A lysine flanked by two methionines, in a loop between two strands, is the most distinctive residue of this site. The target is a bacterial lipoyl-binding domain-containing protein, and the binder is a nanobody.

Target sequence: MPIVAETAGTLWKIIAAPGAAQARDATLVIIESMKMEIPVEAPADGYVVEYRVTEGELVEEGQVLALYIPAD

Starting nanobody: QVQLQESGGGLVQPGGSLRLSCAASGSTDGIGRMGWYRQAPGKQRELVAAINRRGIATYADSVKGRFTISRDNAKNTVYLQMNSLKPEDTAVYYCTAYDKLVHTRYWGQGTQVTVSS

Predicted complex (target, then binder):
Amino acid sequence: MPIVAETAGTLWKIIAAPGAAQARDATLVIIESMKMEIPVEAPADGYVVEYRVTEGELVEEGQVLALYIPAD
Amino acid sequence: QVQLQESGGGLVQPGGSLRLSCAASGSTDGIGRMGWYRQAPGKQRELVAAINRRGIATYADSVKGRFTISRDNAKNTVYLQMNSLKPEDTAVYYCTAYDKLVHTRYWGQGTQVTVSS
């Protein structure tokens, strides 16, 4: 399932390593928007397969940031 | 479909306090971050505060130390405690919620907050 940006901003940090197990609501990446750090969180237990973005990249609202595999 | 119902707005003197509430109803299983934006006449809408399901809050610099956001996940309700209110806080306050399963943002109808002597 896609992980998408809920707001435009700069991809500030990638937190979750691809393949690492994540609980629902765990922080995957942080977007900086208007000087605020906006975490993008896991929608379910699972893991990131790959990132489609890199740190420092400008992202748009609705942009796909990563591919995610839910555990169930 | 998600509906957001705000309450708690009103008229208050400078230095006063108000507590806003916003309850989400409908298909709420995918709702992650909830929060508040505000818009004053002639200005752009700005994010005030947001809080995720884990209780991690983010605040605009203009409200840090004065406003506190909280949520009750069992009730799908978010609260904004606004203390030390200033005339520049006068705005319509809109509740927002983001559904991270269907990638959709929902908005409330807005509640007026007026800070005036």

Numbering runs sequentially along each chain rather than by an antibody scheme. All structures and binding outcomes here are computed predictions, not laboratory measurements. Each variant changes the incumbent, the best nanobody so far, and is compared with it.

## Lysine at 98

Problem: What does Tyr98Lys do in the nanobody's CDR3 loop?

Solution: It is predicted to weaken binding greatly, so the starting design stays. The tyrosine lies against target Glu6, whereas the lysine variant has no reliable docked position. An opposite charge seems a poor substitute for the ring's flat surface.

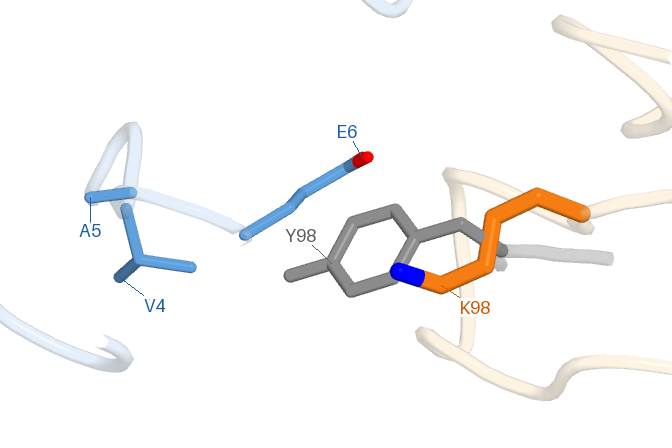
Tyr98Lys beside target Val4, Ala5 and Glu6, with the old side chain gray, the new one orange and target residues blue. In every panel, a dashed line is a polar contact in that particular model; the discussion ignores those that don't recur across predictions.

## Tryptophan at 98

Problem: How does Tyr98Trp fare?

Solution: It comes out ahead in the prediction and becomes the incumbent. Tryptophan keeps the contact with target Glu6 and also reaches Val4, so its broader ring probably buries more nonpolar surface. Binder Lys100 and Leu101 gain packing against target Ala42 and Pro43, respectively.

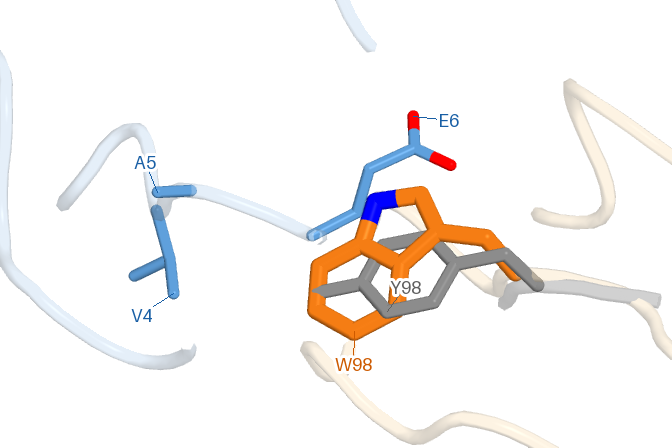
Tyr98Trp beside target Val4, Ala5 and Glu6.

## Asparagine at 58

Problem: What follows from Thr58Asn in CDR2?

Solution: The modelled interaction gets stronger, and the change is kept. Both side chains rest on target Met36, while binder Arg33 loses its packing against target Pro39. These contacts do not explain the gain.

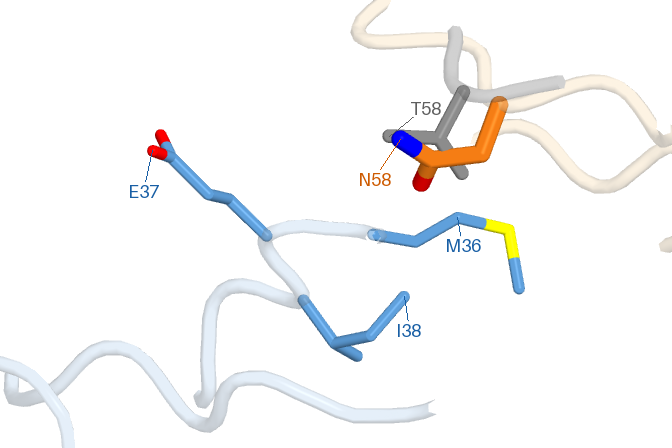
Thr58Asn beside target Met36, Glu37 and Ile38.

## Histidine at 98

Problem: What is the effect of Trp98His?

Solution: The calculation strongly disfavors it, and tryptophan stays. In place of a ring covering target Val4 and Glu6, there is no dependable model of the complex. Histidine is aromatic too, but may be too small and polar for this patch.

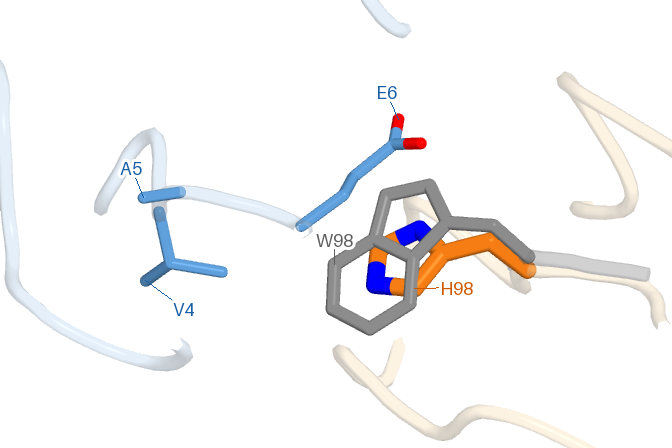
Trp98His beside target Val4, Ala5 and Glu6.

## Glutamate at 53

Problem: How does the CDR2 charge reversal Arg53Glu turn out?

Solution: The variant is predicted to bind far more weakly and is dropped. The arginine packs against target Asp25 and forms a salt bridge with it, despite the like charge of target Arg24 nearby. With glutamate, no convincing arrangement emerges, suggesting that pairing with Asp25 matters more than relieving that repulsion.

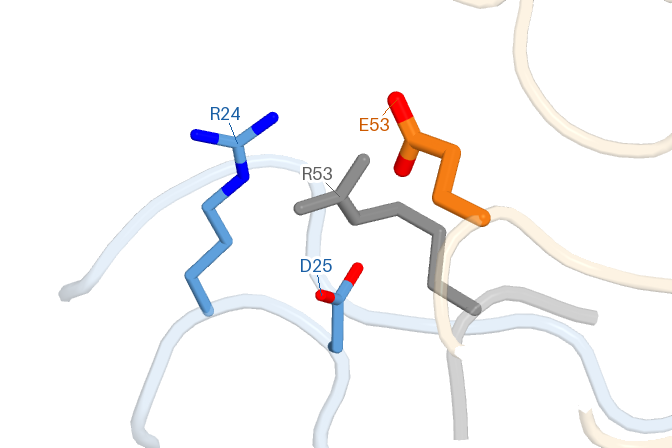
Arg53Glu beside target Arg24 and Asp25.

## Leucine at 52

Problem: What does Asn52Leu do in CDR2?

Solution: Predicted binding is about the same, so asparagine stays. Leucine gives up a hydrogen bond to target Glu41 but still lies against it and adds contact with Pro39. Binder Lys100 loses its hydrogen bond to the backbone of target Ala42. The added packing may offset the polar losses.

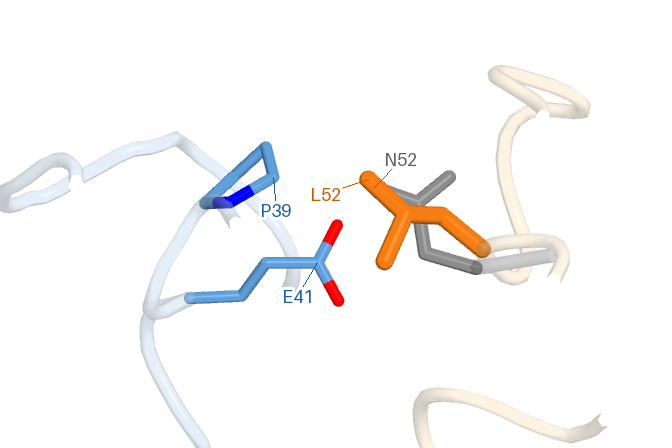
Asn52Leu beside target Pro39 and Glu41.

## Leucine at 31

Problem: How does Ile31Leu in CDR1 compare?

Solution: The prediction is essentially level, and the incumbent stands. Neither isomer makes lasting contact with the target. A salt bridge appears elsewhere, between binder Asp61 and target Lys35, without evident benefit.

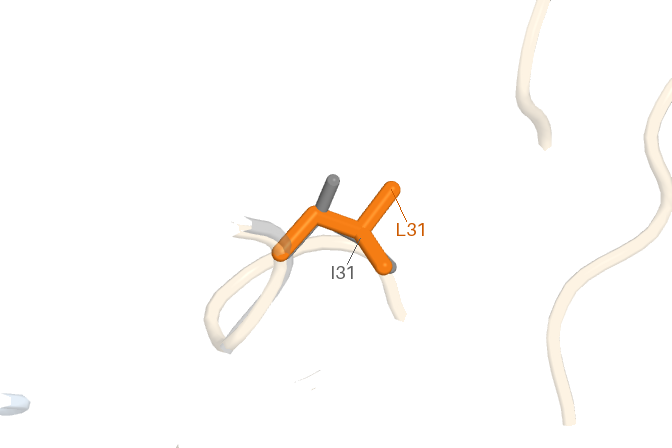
Ile31Leu, with no target residue close enough to be drawn.

## Arginine at 98

Problem: What comes of Trp98Arg?

Solution: It falls far behind in the prediction and is discarded. Tryptophan's packing on target Val4 and Glu6 gives way to an uncertain docking. Taken with lysine and histidine, this suggests that the position needs a large, uncharged ring, even beside a glutamate.

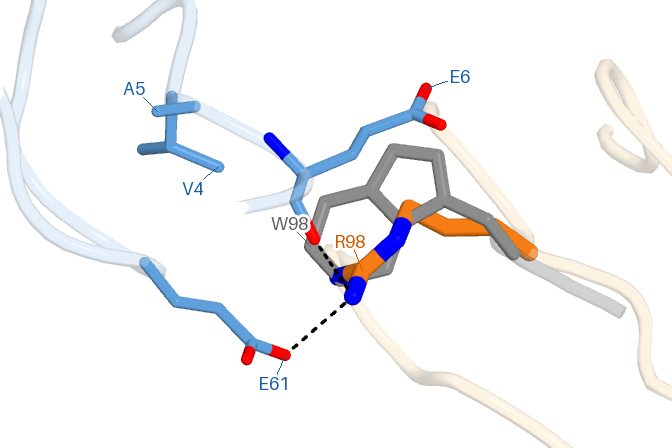
Trp98Arg beside target Val4, Ala5, Glu6 and Glu61.

## Proline at 103

Problem: What does His103Pro do in CDR3?

Solution: The modelled interaction gets weaker, so histidine remains. Histidine packs against target Pro2 and Val4 and hydrogen-bonds to the Pro2 backbone. Proline, which has no hydrogen bond donor, keeps only the Val4 contact, a plausible reason for the decline. Binder Lys100 also loses a salt bridge to target Glu41.

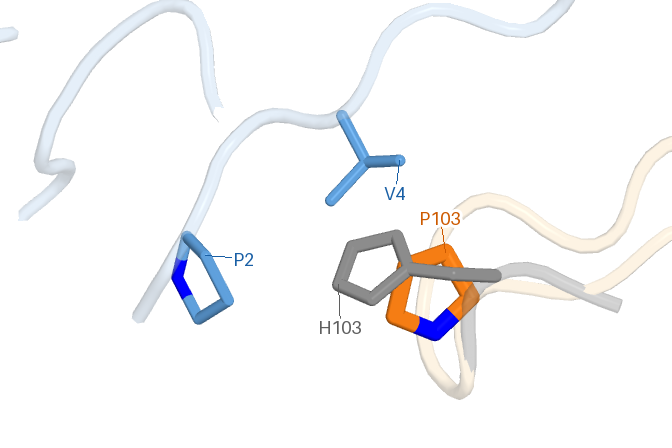
His103Pro beside target Pro2 and Val4.

## Positions 29 and 58

Problem: How do Asp29Glu in CDR1 and Asn58Ser in CDR2 fare together?

Solution: The pair is disfavored by the calculation, and neither is kept. Asp29 makes a backbone hydrogen bond to target Arg24, while the glutamate has no stable contact. Serine stays on target Met36 and adds a hydrogen bond to the Glu37 backbone. Binder Arg33 regains packing on target Pro39, and binder Arg54 bonds to the target's Asp25 backbone. The lost Arg24 link may outweigh these gains, but the two changes cannot be separated.

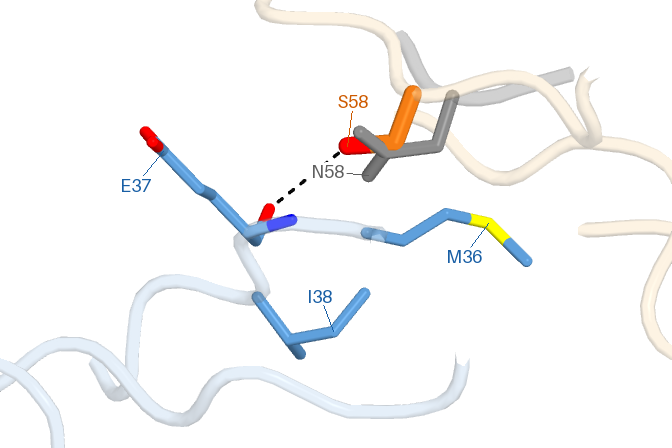
Asn58Ser beside target Met36, Glu37 and Ile38.

## Asparagine at 105

Problem: What is the result of Arg105Asn in CDR3?

Solution: A much weaker interaction is predicted, and arginine stays. It forms a salt bridge with target Glu6, whereas the shorter, neutral asparagine only grazes target Glu6 and Glu61. Reach and positive charge probably both count here.

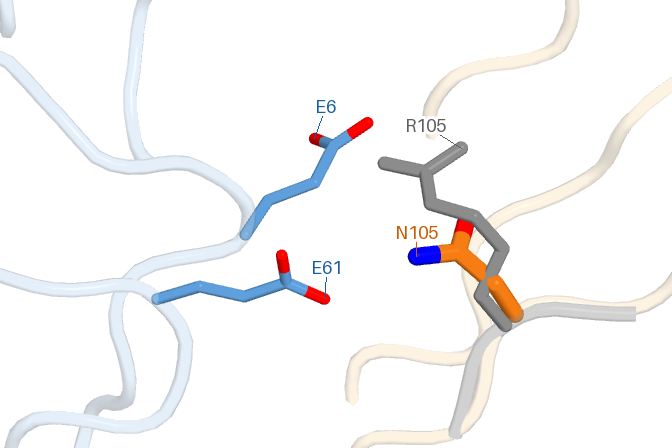
Arg105Asn beside target Glu6 and Glu61.

## Tyrosine at 100

Problem: How does Lys100Tyr in CDR3 turn out?

Solution: It is predicted to strengthen binding and gives a new incumbent. Lysine forms salt bridges with target Asp25 and Glu41, bonds to the Ala42 backbone, and packs against Ala42 and Pro43. Tyrosine keeps the Pro43 contact and hydrogen-bonds to target Arg24 and Asp25, while binder Leu101 loses its packing on Pro43. A rigid ring with a hydroxyl that both donates and accepts hydrogen bonds may suit this mixed-charge spot better.

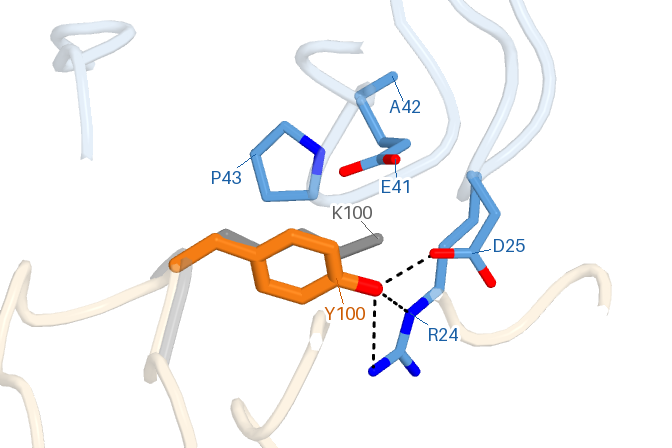
Lys100Tyr among target Arg24, Asp25, Glu41, Ala42 and Pro43.

## Positions 29 and 101

Problem: What happens with Asp29Leu in CDR1 plus Leu101Tyr in CDR3?

Solution: This variant comes out far behind in the prediction and is set aside. Position 29 retains its backbone hydrogen bond to target Arg24. Where Leu101 only brushes target Met1 and Pro43, tyrosine packs against Pro43 and bonds to its backbone. However, binder His103 loses its bond to the target's Pro2 backbone. The bulky ring may shift CDR3, or the aspartate's charge may be missed; neither change is tested alone.

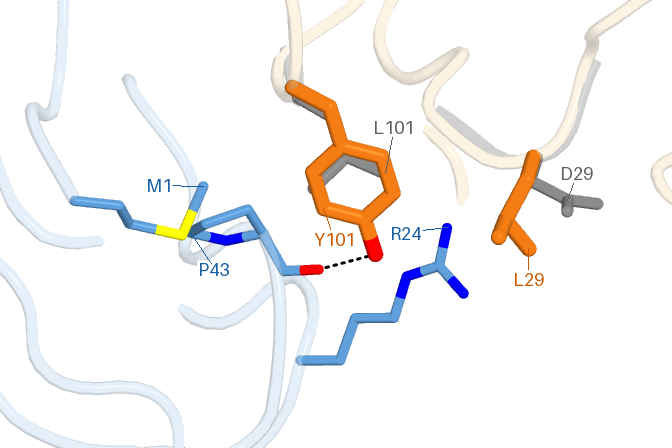
Leu101Tyr and Asp29Leu with target Met1, Arg24 and Pro43.

## Tryptophan at 33

Problem: What does Arg33Trp do in CDR1?

Solution: Predicted binding weakens sharply, so arginine is retained. It forms salt bridges with target Glu6 and Glu41, bonds to the Pro39 backbone, and packs against Glu6, Ile38 and Pro39. The tryptophan variant cannot be placed with confidence, probably because a neutral, bulky ring cannot link the two acids.

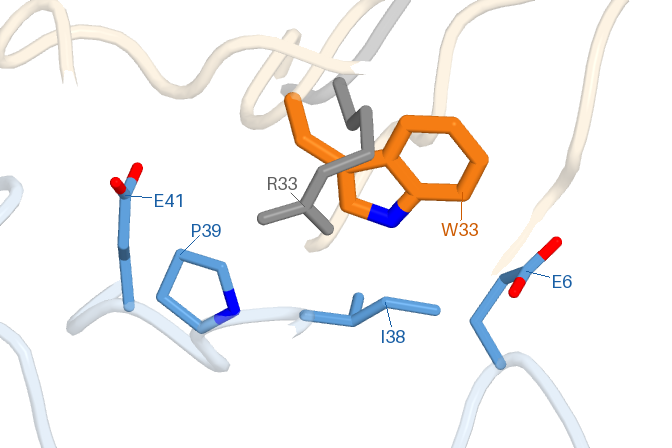
Arg33Trp among target Glu6, Ile38, Pro39 and Glu41.

## Positions 33 and 54

Problem: How do Arg33Ala in CDR1 and Arg54Ile in CDR2 fare as a pair?

Solution: The calculation heavily disfavors them, and both arginines stay. Arg33 bridges target Glu6 and Glu41, while Arg54 lies against target Asp25 and hydrogen-bonds to Thr27. Without them, no trustworthy complex is modelled. Losing Arg33 could be enough, given the previous variant, so the share of Arg54Ile is unknown.

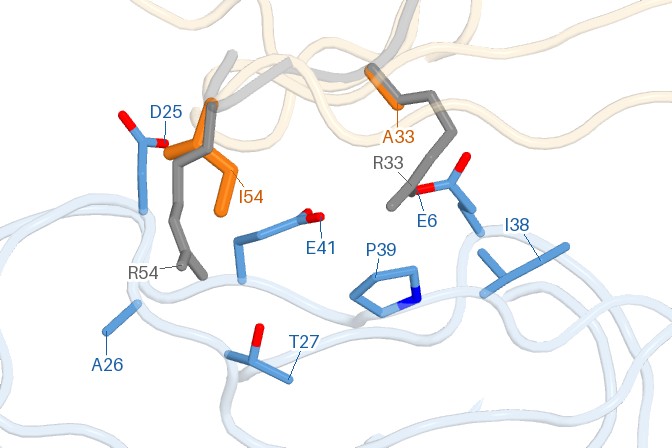
Arg33Ala and Arg54Ile, laid onto the earlier design's pose, near target Glu6, Asp25, Thr27, Pro39 and Glu41.

## Positions 101 and 104

Problem: What follows from Leu101Ile with Thr104Val, both in CDR3?

Solution: The nanobody is predicted to bind more tightly, and both changes carry forward. Position 101 still only skims target Met1 and Pro43, and 104 has no persistent contact before or after. Binder Tyr100 gains packing on target Glu41, while framework Leu47 loses contact with target Met34. A subtle adjustment of the loop is possible, but the contacts give no clear cause and neither change can take sole credit.

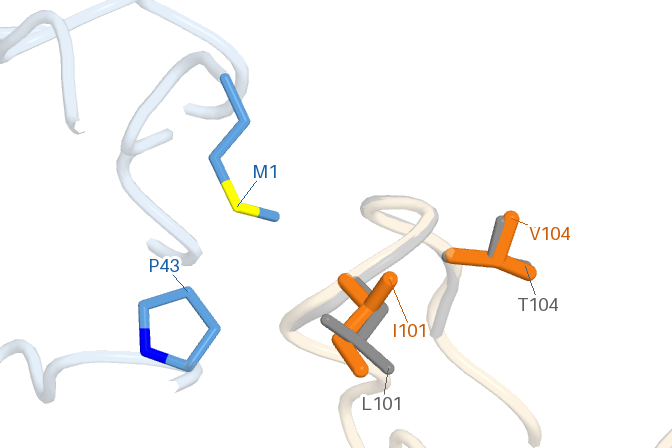
Leu101Ile and Thr104Val with target Met1 and Pro43.

## Asparagine at 103

Problem: What is the effect of His103Asn?

Solution: The calculation shows no clear preference, so histidine stays. Asparagine loses packing on target Pro2 but keeps the hydrogen bond to its backbone and the contact with Val4. Set beside the proline result, this suggests that the hydrogen bond matters more than the ring.

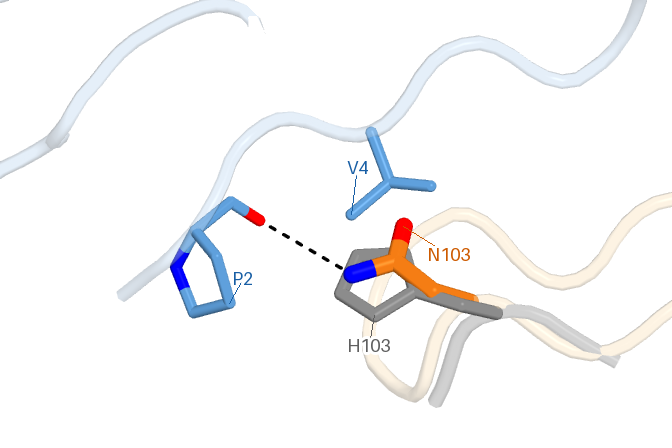
His103Asn beside target Pro2 and Val4.

## Glutamine at 100

Problem: How does Tyr100Gln compare?

Solution: It is predicted to weaken binding and is not adopted. Tyrosine hydrogen-bonds to target Arg24 and Asp25 and packs against Arg24, Glu41 and Pro43. Glutamine retains only the Pro43 contact, though binder Ile101 gains packing on target Met1. Polarity without the ring's reach and surface seems insufficient.

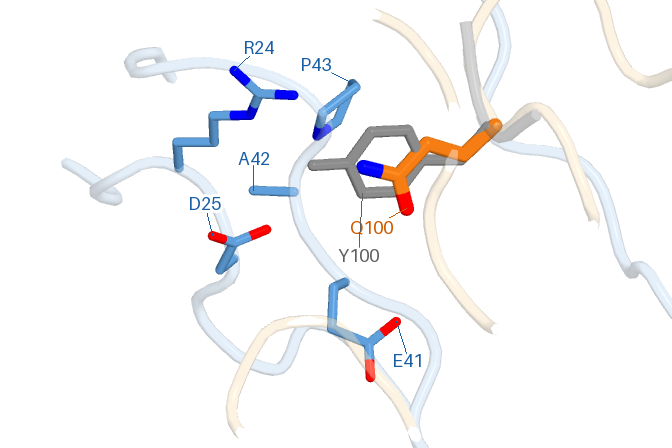
Tyr100Gln among target Arg24, Asp25, Glu41, Ala42 and Pro43.

## Isoleucine at 102

Problem: What does Val102Ile do in CDR3?

Solution: The modelled interaction hardly changes, and valine stays. Neither side chain consistently touches the target, so the extra carbon presumably has little to act on.

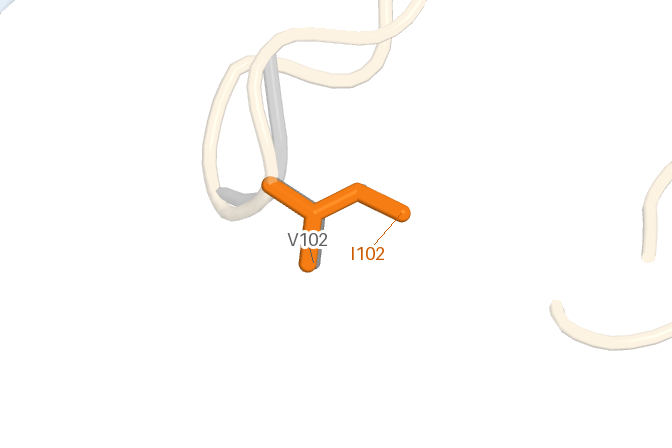
Val102Ile, with no target residue close enough to be drawn.

## The resulting nanobody

The best design carries Thr58Asn, Tyr98Trp, Lys100Tyr, Leu101Ile and Thr104Val. It comes out far ahead of the start in the prediction, with a confidently modelled interface.

Final nanobody: QVQLQESGGGLVQPGGSLRLSCAASGSTDGIGRMGWYRQAPGKQRELVAAINRRGIANYADSVKGRFTISRDNAKNTVYLQMNSLKPEDTAVYYCTAWDYIVHVRYWGQGTQVTVSS

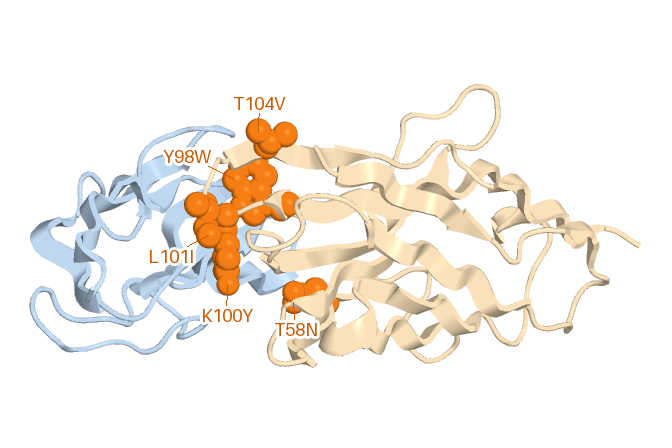
The whole final complex, with the target pale blue, the binder pale orange and the side chains that differ from the start as orange spheres.

## What the target wants

The predictions favor binder arginines facing the target's acids: Arg33 between Glu6 and Glu41, Arg53 at Asp25, and Arg105 at Glu6. They also favor two large rings, tryptophan at 98 over target Val4 and Glu6, and tyrosine at 100, which packs against target Pro43 and hydrogen-bonds to Arg24 and Asp25.

Position 103 appears to need a donor for the target's Pro2 backbone, either histidine or asparagine. At 58, asparagine is preferred to threonine against target Met36. Position 52 accepts asparagine or leucine, conservative changes at 31 and 102 matter little, and Ile101 and Val104 are supported only as a pair.

The calculations argue against removing those three arginines, putting a positive charge or a small ring at 98, and using proline at 103 or glutamine at 100. Positive charge near an acid is not favored automatically: at 98 and 100, large neutral rings are predicted to do better.